Q: The target is an SRPBCC family protein from Myxococcia: MGALSEFTTYAKATGSRLSDQPLLFETTRHLDVTQRELFNYVTDFDRASEWIWAAKKTWADDTKAQIPGQVGSVRMIQGAAGKPMRETVKEFEAPRLLAYSAHDAAFLGTCTDHLGVLACEPHPDGGTVVCWLAYGRLPRSAVKSWMGKKLFQVALGNGMKNLERKFPPR

The starting nanobody, numbered sequentially along its chain, is: QVQLQESGGGLVQAGGSLRLSCAGSGRTSSINIVAWFRQAPGKEREFVSSIYYRSGRLVYRDSVKGRFTIARDNAANAVYLQMNSLKPEDTAVYYCAARLSNDFDFYWGQGTQVTVSS

Here is the predicted structure of the unmutated complex.
């Protein structure tokens, strides 16, 4: 409990340092996979379409990074229609933490200034705990804000379920 | 561990061509990305091109797109960089680098000099 609490505190400290926006989504899973294997999977942007909800094709644009796939790389997420979403890696602390910021408004314009933190830590009983934090700004309109929250919950919730299918819970 | 050795550098006139090779030894079956970088004197090392082994995806910096081609030869356990229409600004030491699956550091070669004269 204390080590897991410190882990969550560390992930939130990173998010608060990188974003001025409120925390909109927080979820944690305990998966039957090593920390290194899990982190490698979630940071492999060519494979992100296997677990990110509604993604049809994903890839990395590494042209601005000193090391492919790390700080400065952009995760490109192409859905069924429209331009790809673009998310720049802001922090890469292998094998423990990835933080990224979105260039574009998400979920039909209902979330702007989105920053995500995905962190993982070995669990004392085996496997790995993964924590996903999402920061962002929702619109003033109550209807649009409600729609944005629902879409955000569906998108991120299904992404975590897809990770559980890949790496079953312990 | 993987060891990388670049070859194929040299002196060439502007407009000419060179083919660089990056040969790997050791744990080469675990390689998932190979990239070429270059560093000119007094400048920072910069990305040139990469190939992602699982997807086959190729990436090029804008200034070399259409002139350089990266390709993989699994039988030779090597990656090549074909450099055409060379310009004096392409003069640099060229490095290949590889990342292994489940390893987040890149393993670097020693570099090969490419010099393009006008």

A: Every structure and binding effect described here is predicted by computation rather than measured.

Q: What comes of changing the binder's Arg57 to Gly in CDR2 and Phe104 to Leu in CDR3?

A: The modelled interface holds level, so the starting design remains the current lead. Glycine gives up a salt bridge to target Asp46. Leucine keeps target Arg36, Phe39, Asn40 and Pro95 but loses Phe92 and Ala94. New contacts from binder Asn32 and Tyr52 may compensate.

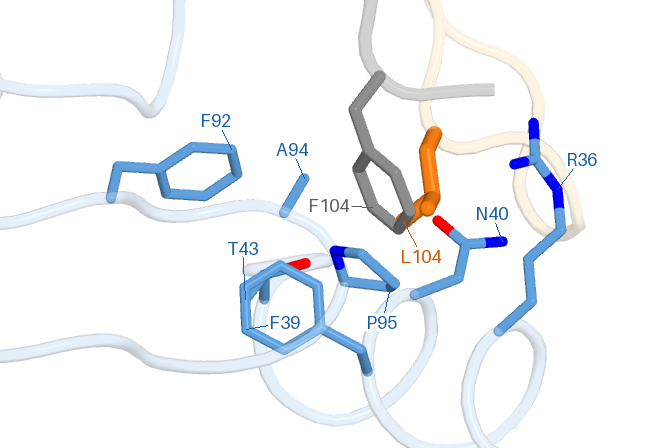
Phe104 to Leu near target Phe39, Asn40 and Phe92, with the old side chain gray, the new one orange and target residues blue. Here and below, any dashes link polar atoms that lie close in one sampled model; the text goes by what most predictions agree on, which may be fewer bonds.

Q: What about Phe106 to Ala in CDR3?

A: The modelled interface improves, and this variant becomes the current lead. Phenylalanine lay against Ile67 and Pro68 in a target loop; alanine touches only Ile67. Binder Arg99 leaves target Asn40, settles against both loop residues and hydrogen-bonds to Pro68's backbone, suggesting that removing the ring makes room.

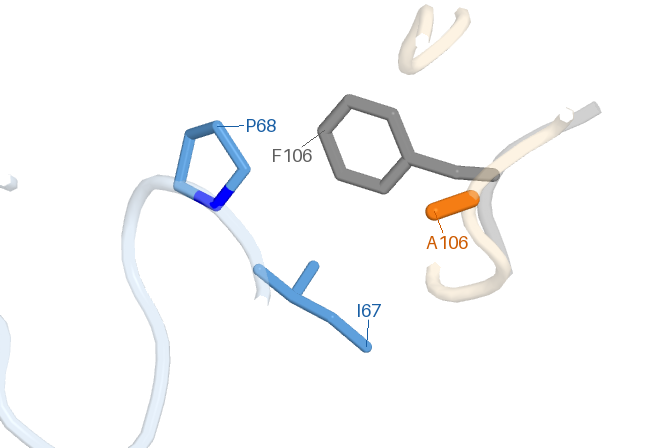
Phe106 to Ala beside target Ile67 and Pro68.

Q: Suppose Tyr52 to Lys and Val59 to Ile in CDR2 accompany Arg99 to Gln in CDR3?

A: Here the modelled interface deteriorates. Lysine trades a hydrogen bond with target Asp62 for a salt bridge with Asp46, while isoleucine, like valine, only grazes the target. Glutamine loses arginine's hold on target Ile67 and Pro68. This variant cannot separate the three effects.

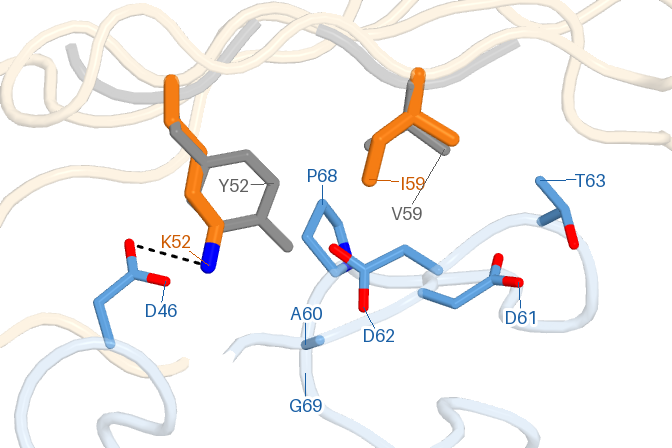
Tyr52 to Lys and Val59 to Ile near target Asp46, Ala60 and Asp62.

Q: How do Ser55 to Thr and Arg57 to Lys in CDR2 fare with Phe104 to Gly?

A: The modelled interface deteriorates sharply, and the binder has no reliable placement. Ser55 and Arg57 previously bonded to target Asp46, while Phe104 covered Phe39, Phe92, Ala94 and Pro95. Leaving that hydrophobic patch bare is a plausible cause, though not an isolated one.

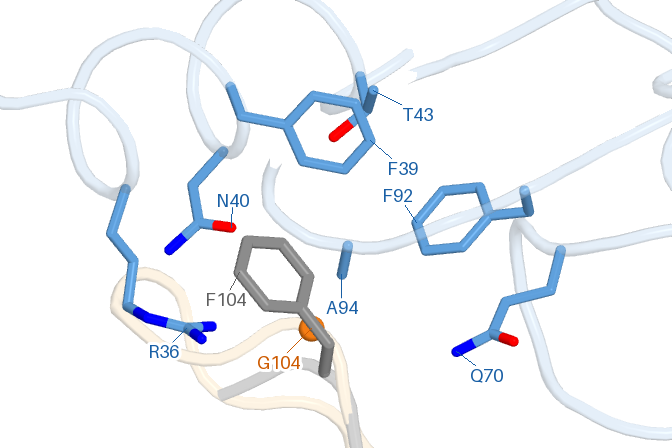
Phe104 to Gly near target Phe39, Asn40 and Phe92.

Q: And Ala106 to Ser alone?

A: The modelled interface deteriorates greatly. Alanine rested on target Ile67, whereas serine merely brushes the loop. Binder Arg99 also loses Ile67, and Phe104 loses target Phe92. A hydroxyl probably suits this nonpolar spot poorly.

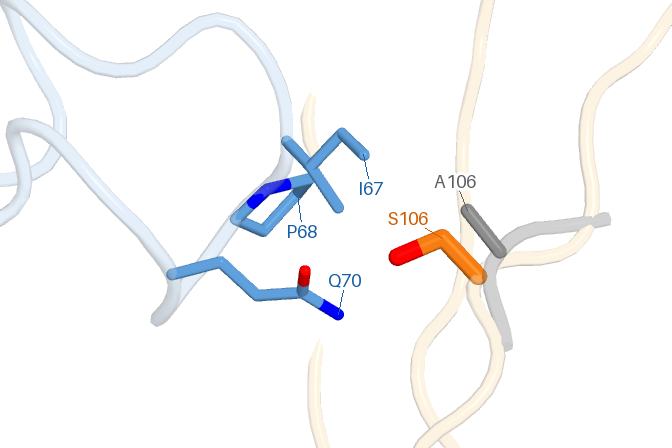
Ala106 to Ser beside target Ile67, Pro68 and Gln70.

Q: What does Tyr52 to Lys do by itself?

A: With this replacement, the modelled interface deteriorates. Lysine again pairs with target Asp46 and forfeits the bond to Asp62, while binder Ser55 and Arg57 each lose a hydrogen bond. A new salt bridge apparently cannot make up for the tyrosine and these neighboring bonds.

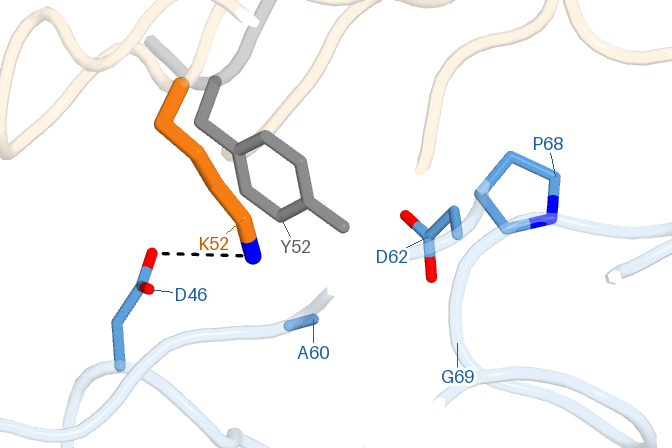
Tyr52 to Lys near target Asp46, Ala60 and Asp62.

Q: What happens with the binder's Val59 to Tyr?

A: The modelled interface deteriorates. Valine hardly reached the target, while tyrosine lies along its strand at Trp59, Ala60 and Asp61 and forms hydrogen bonds. However, binder Arg57 loses its bond to Ala60's backbone and sits near the like-charged target Lys57, which may outweigh those gains.

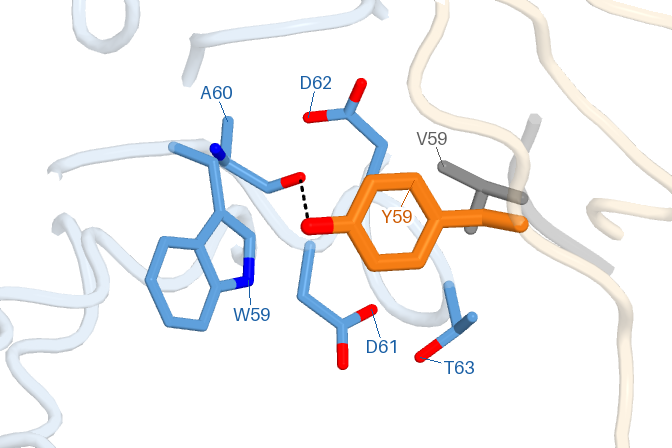
Binder Val59 to Tyr beside target Trp59, Ala60 and Asp61.

Q: How about Ile33 to Tyr in CDR1 with Ser55 to Ile in CDR2?

A: Together they improve the modelled interface, and both are carried forward. Tyr33 keeps isoleucine's contact with target Pro68, and its hydroxyl reach allows a bond to Asp62, which binder Tyr52 releases. Ile55 exchanges serine's bond to target Asp46 for nonpolar contact with Trp59. Binder Arg57 loses its salt bridge to Asp46. Either replacement could account for the gain.

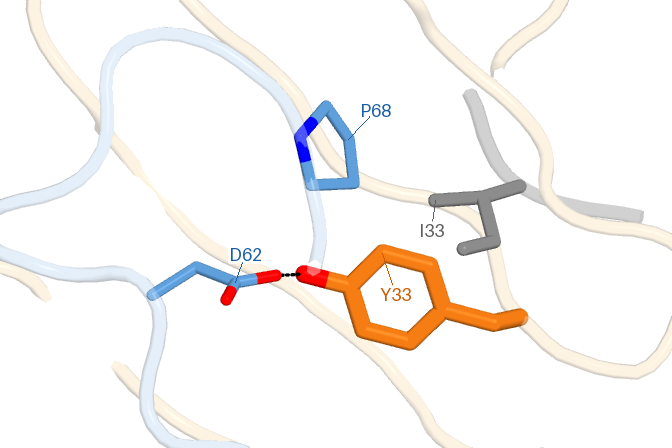
Ile33 to Tyr beside target Asp62 and Pro68.

Q: What follows from Ile55 to Leu, with Ala97 to Ile and Asp105 to Ser in CDR3?

A: The modelled interface deteriorates badly. Leucine loses target Trp59, and serine loses aspartate's salt bridge to target Arg36. Ile97 touches target Pro68 as alanine did, but binder Ala106 no longer does, perhaps through crowding. The cost cannot be assigned to one replacement.

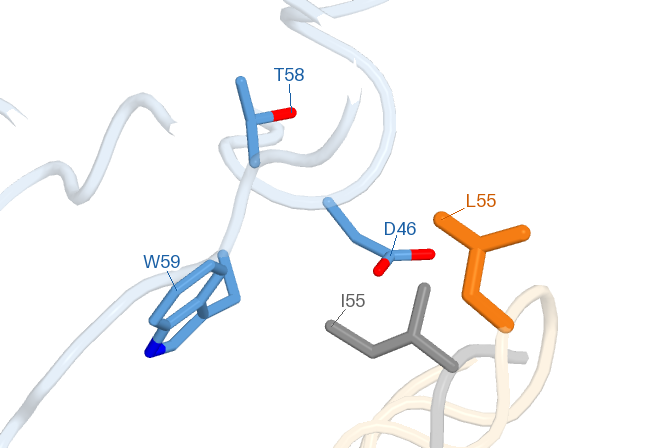
Ile55 to Leu near target Asp46, Thr58 and Trp59.

Q: And the binder's Val59 to His, Phe104 to Gln and Ala106 to Phe?

A: A steep deterioration of the modelled interface follows, with no dependable binding arrangement. Val59 made only glancing contact, but Phe104 covered the patch around target Phe39 and Ala106 sat against Pro68. Polar glutamine may suit the patch poorly, and restoring Phe106 reverses an earlier gain.

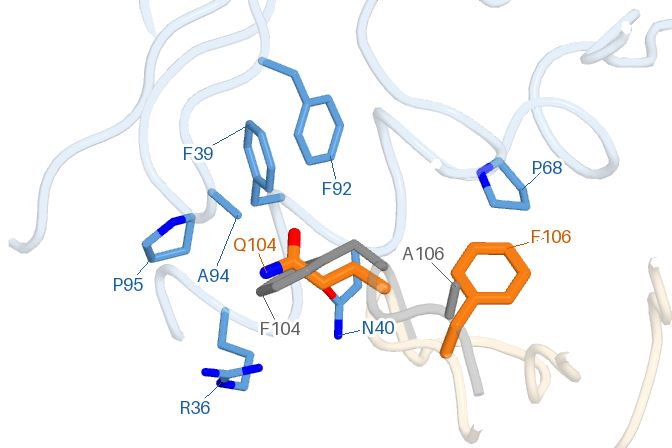
Phe104 to Gln and Ala106 to Phe near target Phe39, Pro68 and Phe92.

Q: What about Asn32 to Thr in CDR1, with the binder's Arg57 to Glu and Phe104 to Tyr?

A: The modelled interface improves, making this variant the current lead. Glu57 still rests on target Trp59 and, with its charge reversed, forms a salt bridge to target Lys57. Tyr104 preserves phenylalanine's contacts and adds a hydrogen bond to target Arg36. Thr32, like asparagine, stays peripheral. The new bonds are likely contributors, though neither is tested alone.

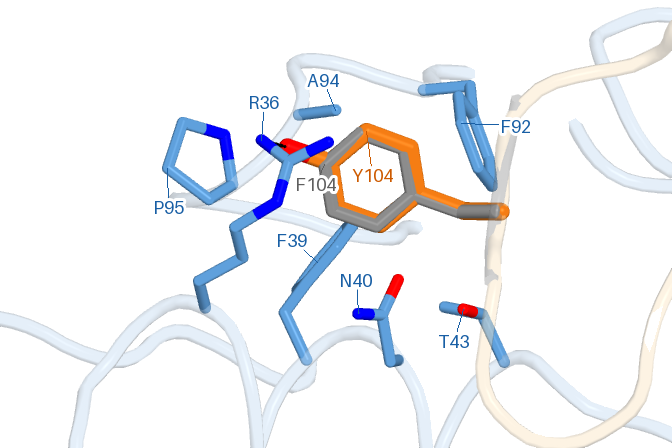
Phe104 to Tyr among target Arg36, Phe39, Asn40 and Phe92.

Q: Suppose Tyr52 to Trp joins Tyr104 to Thr and Asp105 to Glu?

A: The modelled interface is essentially unchanged, and the current lead stays. Tryptophan keeps tyrosine's contacts with target Asp46, Trp59 and Ala60 and adds Phe45. Threonine retains target Phe39, Asn40 and Phe92 but loses Arg36, Ala94 and Pro95, and Glu105 drops the salt bridge to Arg36. The larger ring may offset these losses.

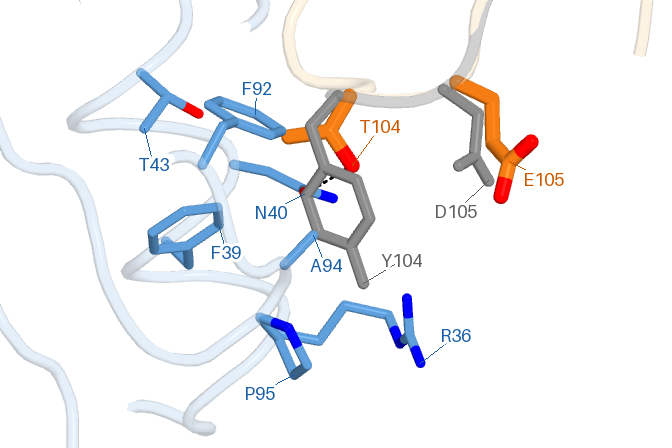
Tyr104 to Thr and Asp105 to Glu near target Arg36, Phe39 and Asn40.

Q: How does Arg54 to Asn in CDR2 fare with Leu100 to Arg and Asp105 to Tyr in CDR3?

A: The modelled interface deteriorates severely, leaving the binder's position uncertain. Arg54 formed a salt bridge with target Asp46, and Asp105 another with Arg36, while Leu100 only skimmed Asp44. Removing both charge pairs may matter, as may the added arginine.

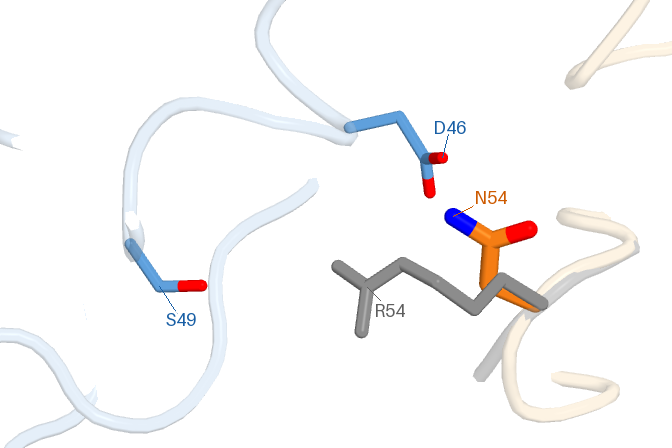
Arg54 to Asn near target Asp46 and Ser49, with the variant laid onto the earlier design's pose.

Q: What does Asn102 to Ser do in CDR3?

A: It leaves the modelled interface about level and is not kept. Both residues bond through their backbone to target Asn40 and Asp44, and both hydrogen-bond to Arg47. Serine adds further contact with Asn40 and Asp44, but either small polar residue seems to serve.

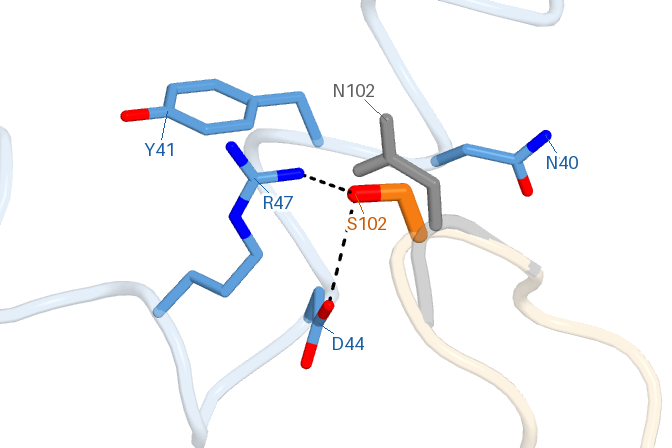
Asn102 to Ser beside target Asn40, Asp44 and Arg47.

Q: And Asn102 to Arg, Tyr104 to Leu and Ala106 to Phe?

A: These replacements make the modelled interface deteriorate substantially. Arg102 loses the bonds to target Asp44 and Arg47 and brings positive charge near Arg47 and Lys166. Leu104 keeps only target Phe39 and Asn40. Phe106 touches target Pro68, as alanine did, but binder Arg99 loses its hold there. Repulsion, reduced coverage and crowding could all contribute.

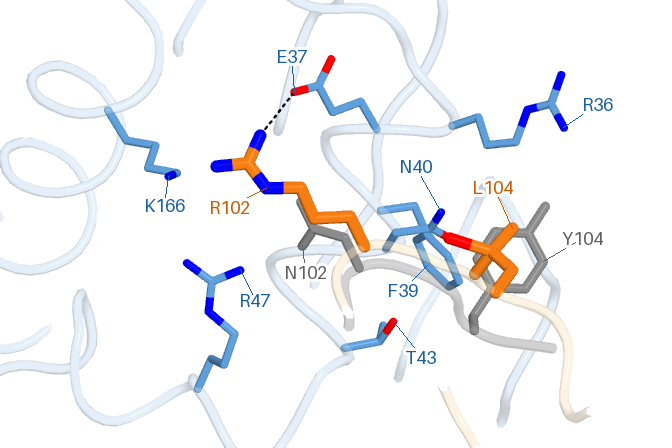
Tyr104 to Leu and Asn102 to Arg near target Phe39, Asn40, Arg47 and Lys166.

Q: Which design comes out best overall?

A: The one combining Asn32 to Thr, Ile33 to Tyr, Ser55 to Ile, Arg57 to Glu, Phe104 to Tyr and Ala at 106. Its modelled interface is confidently predicted and greatly improved over the start.

Its sequence is: QVQLQESGGGLVQAGGSLRLSCAGSGRTSSITYVAWFRQAPGKEREFVSSIYYRIGELVYRDSVKGRFTIARDNAANAVYLQMNSLKPEDTAVYYCAARLSNDYDAYWGQGTQVTVSS

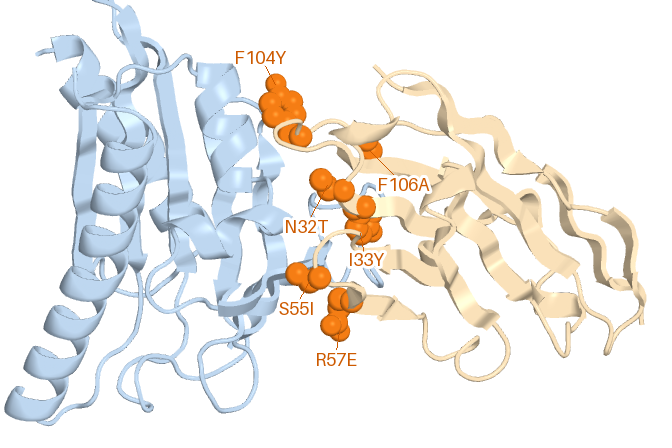
The final complex, with the target pale blue, the binder pale orange and side chains that differ from the start as orange spheres.

Q: What does this target want from a binder?

A: The predictions favor covering the patch around target Phe39, Phe92 and Pro95 from binder position 104. The best design uses tyrosine, although leucine and threonine are tolerated in some combinations. At the target's Pro68 loop, they favor a small nonpolar residue at binder 106, alongside Arg99, Tyr33 and framework Phe37.

Around target Trp59, they favor an aromatic residue at binder 52 and isoleucine at 55. Binder Arg54, Glu57 and Asp105 complement target Asp46, Lys57 and Arg36, respectively, and a small polar residue suits binder 102.

On the binder, single replacements argue against serine or phenylalanine at 106, lysine at 52 and tyrosine at 59. Combined replacements warn, less firmly, against glycine or glutamine at 104 and arginine at 102.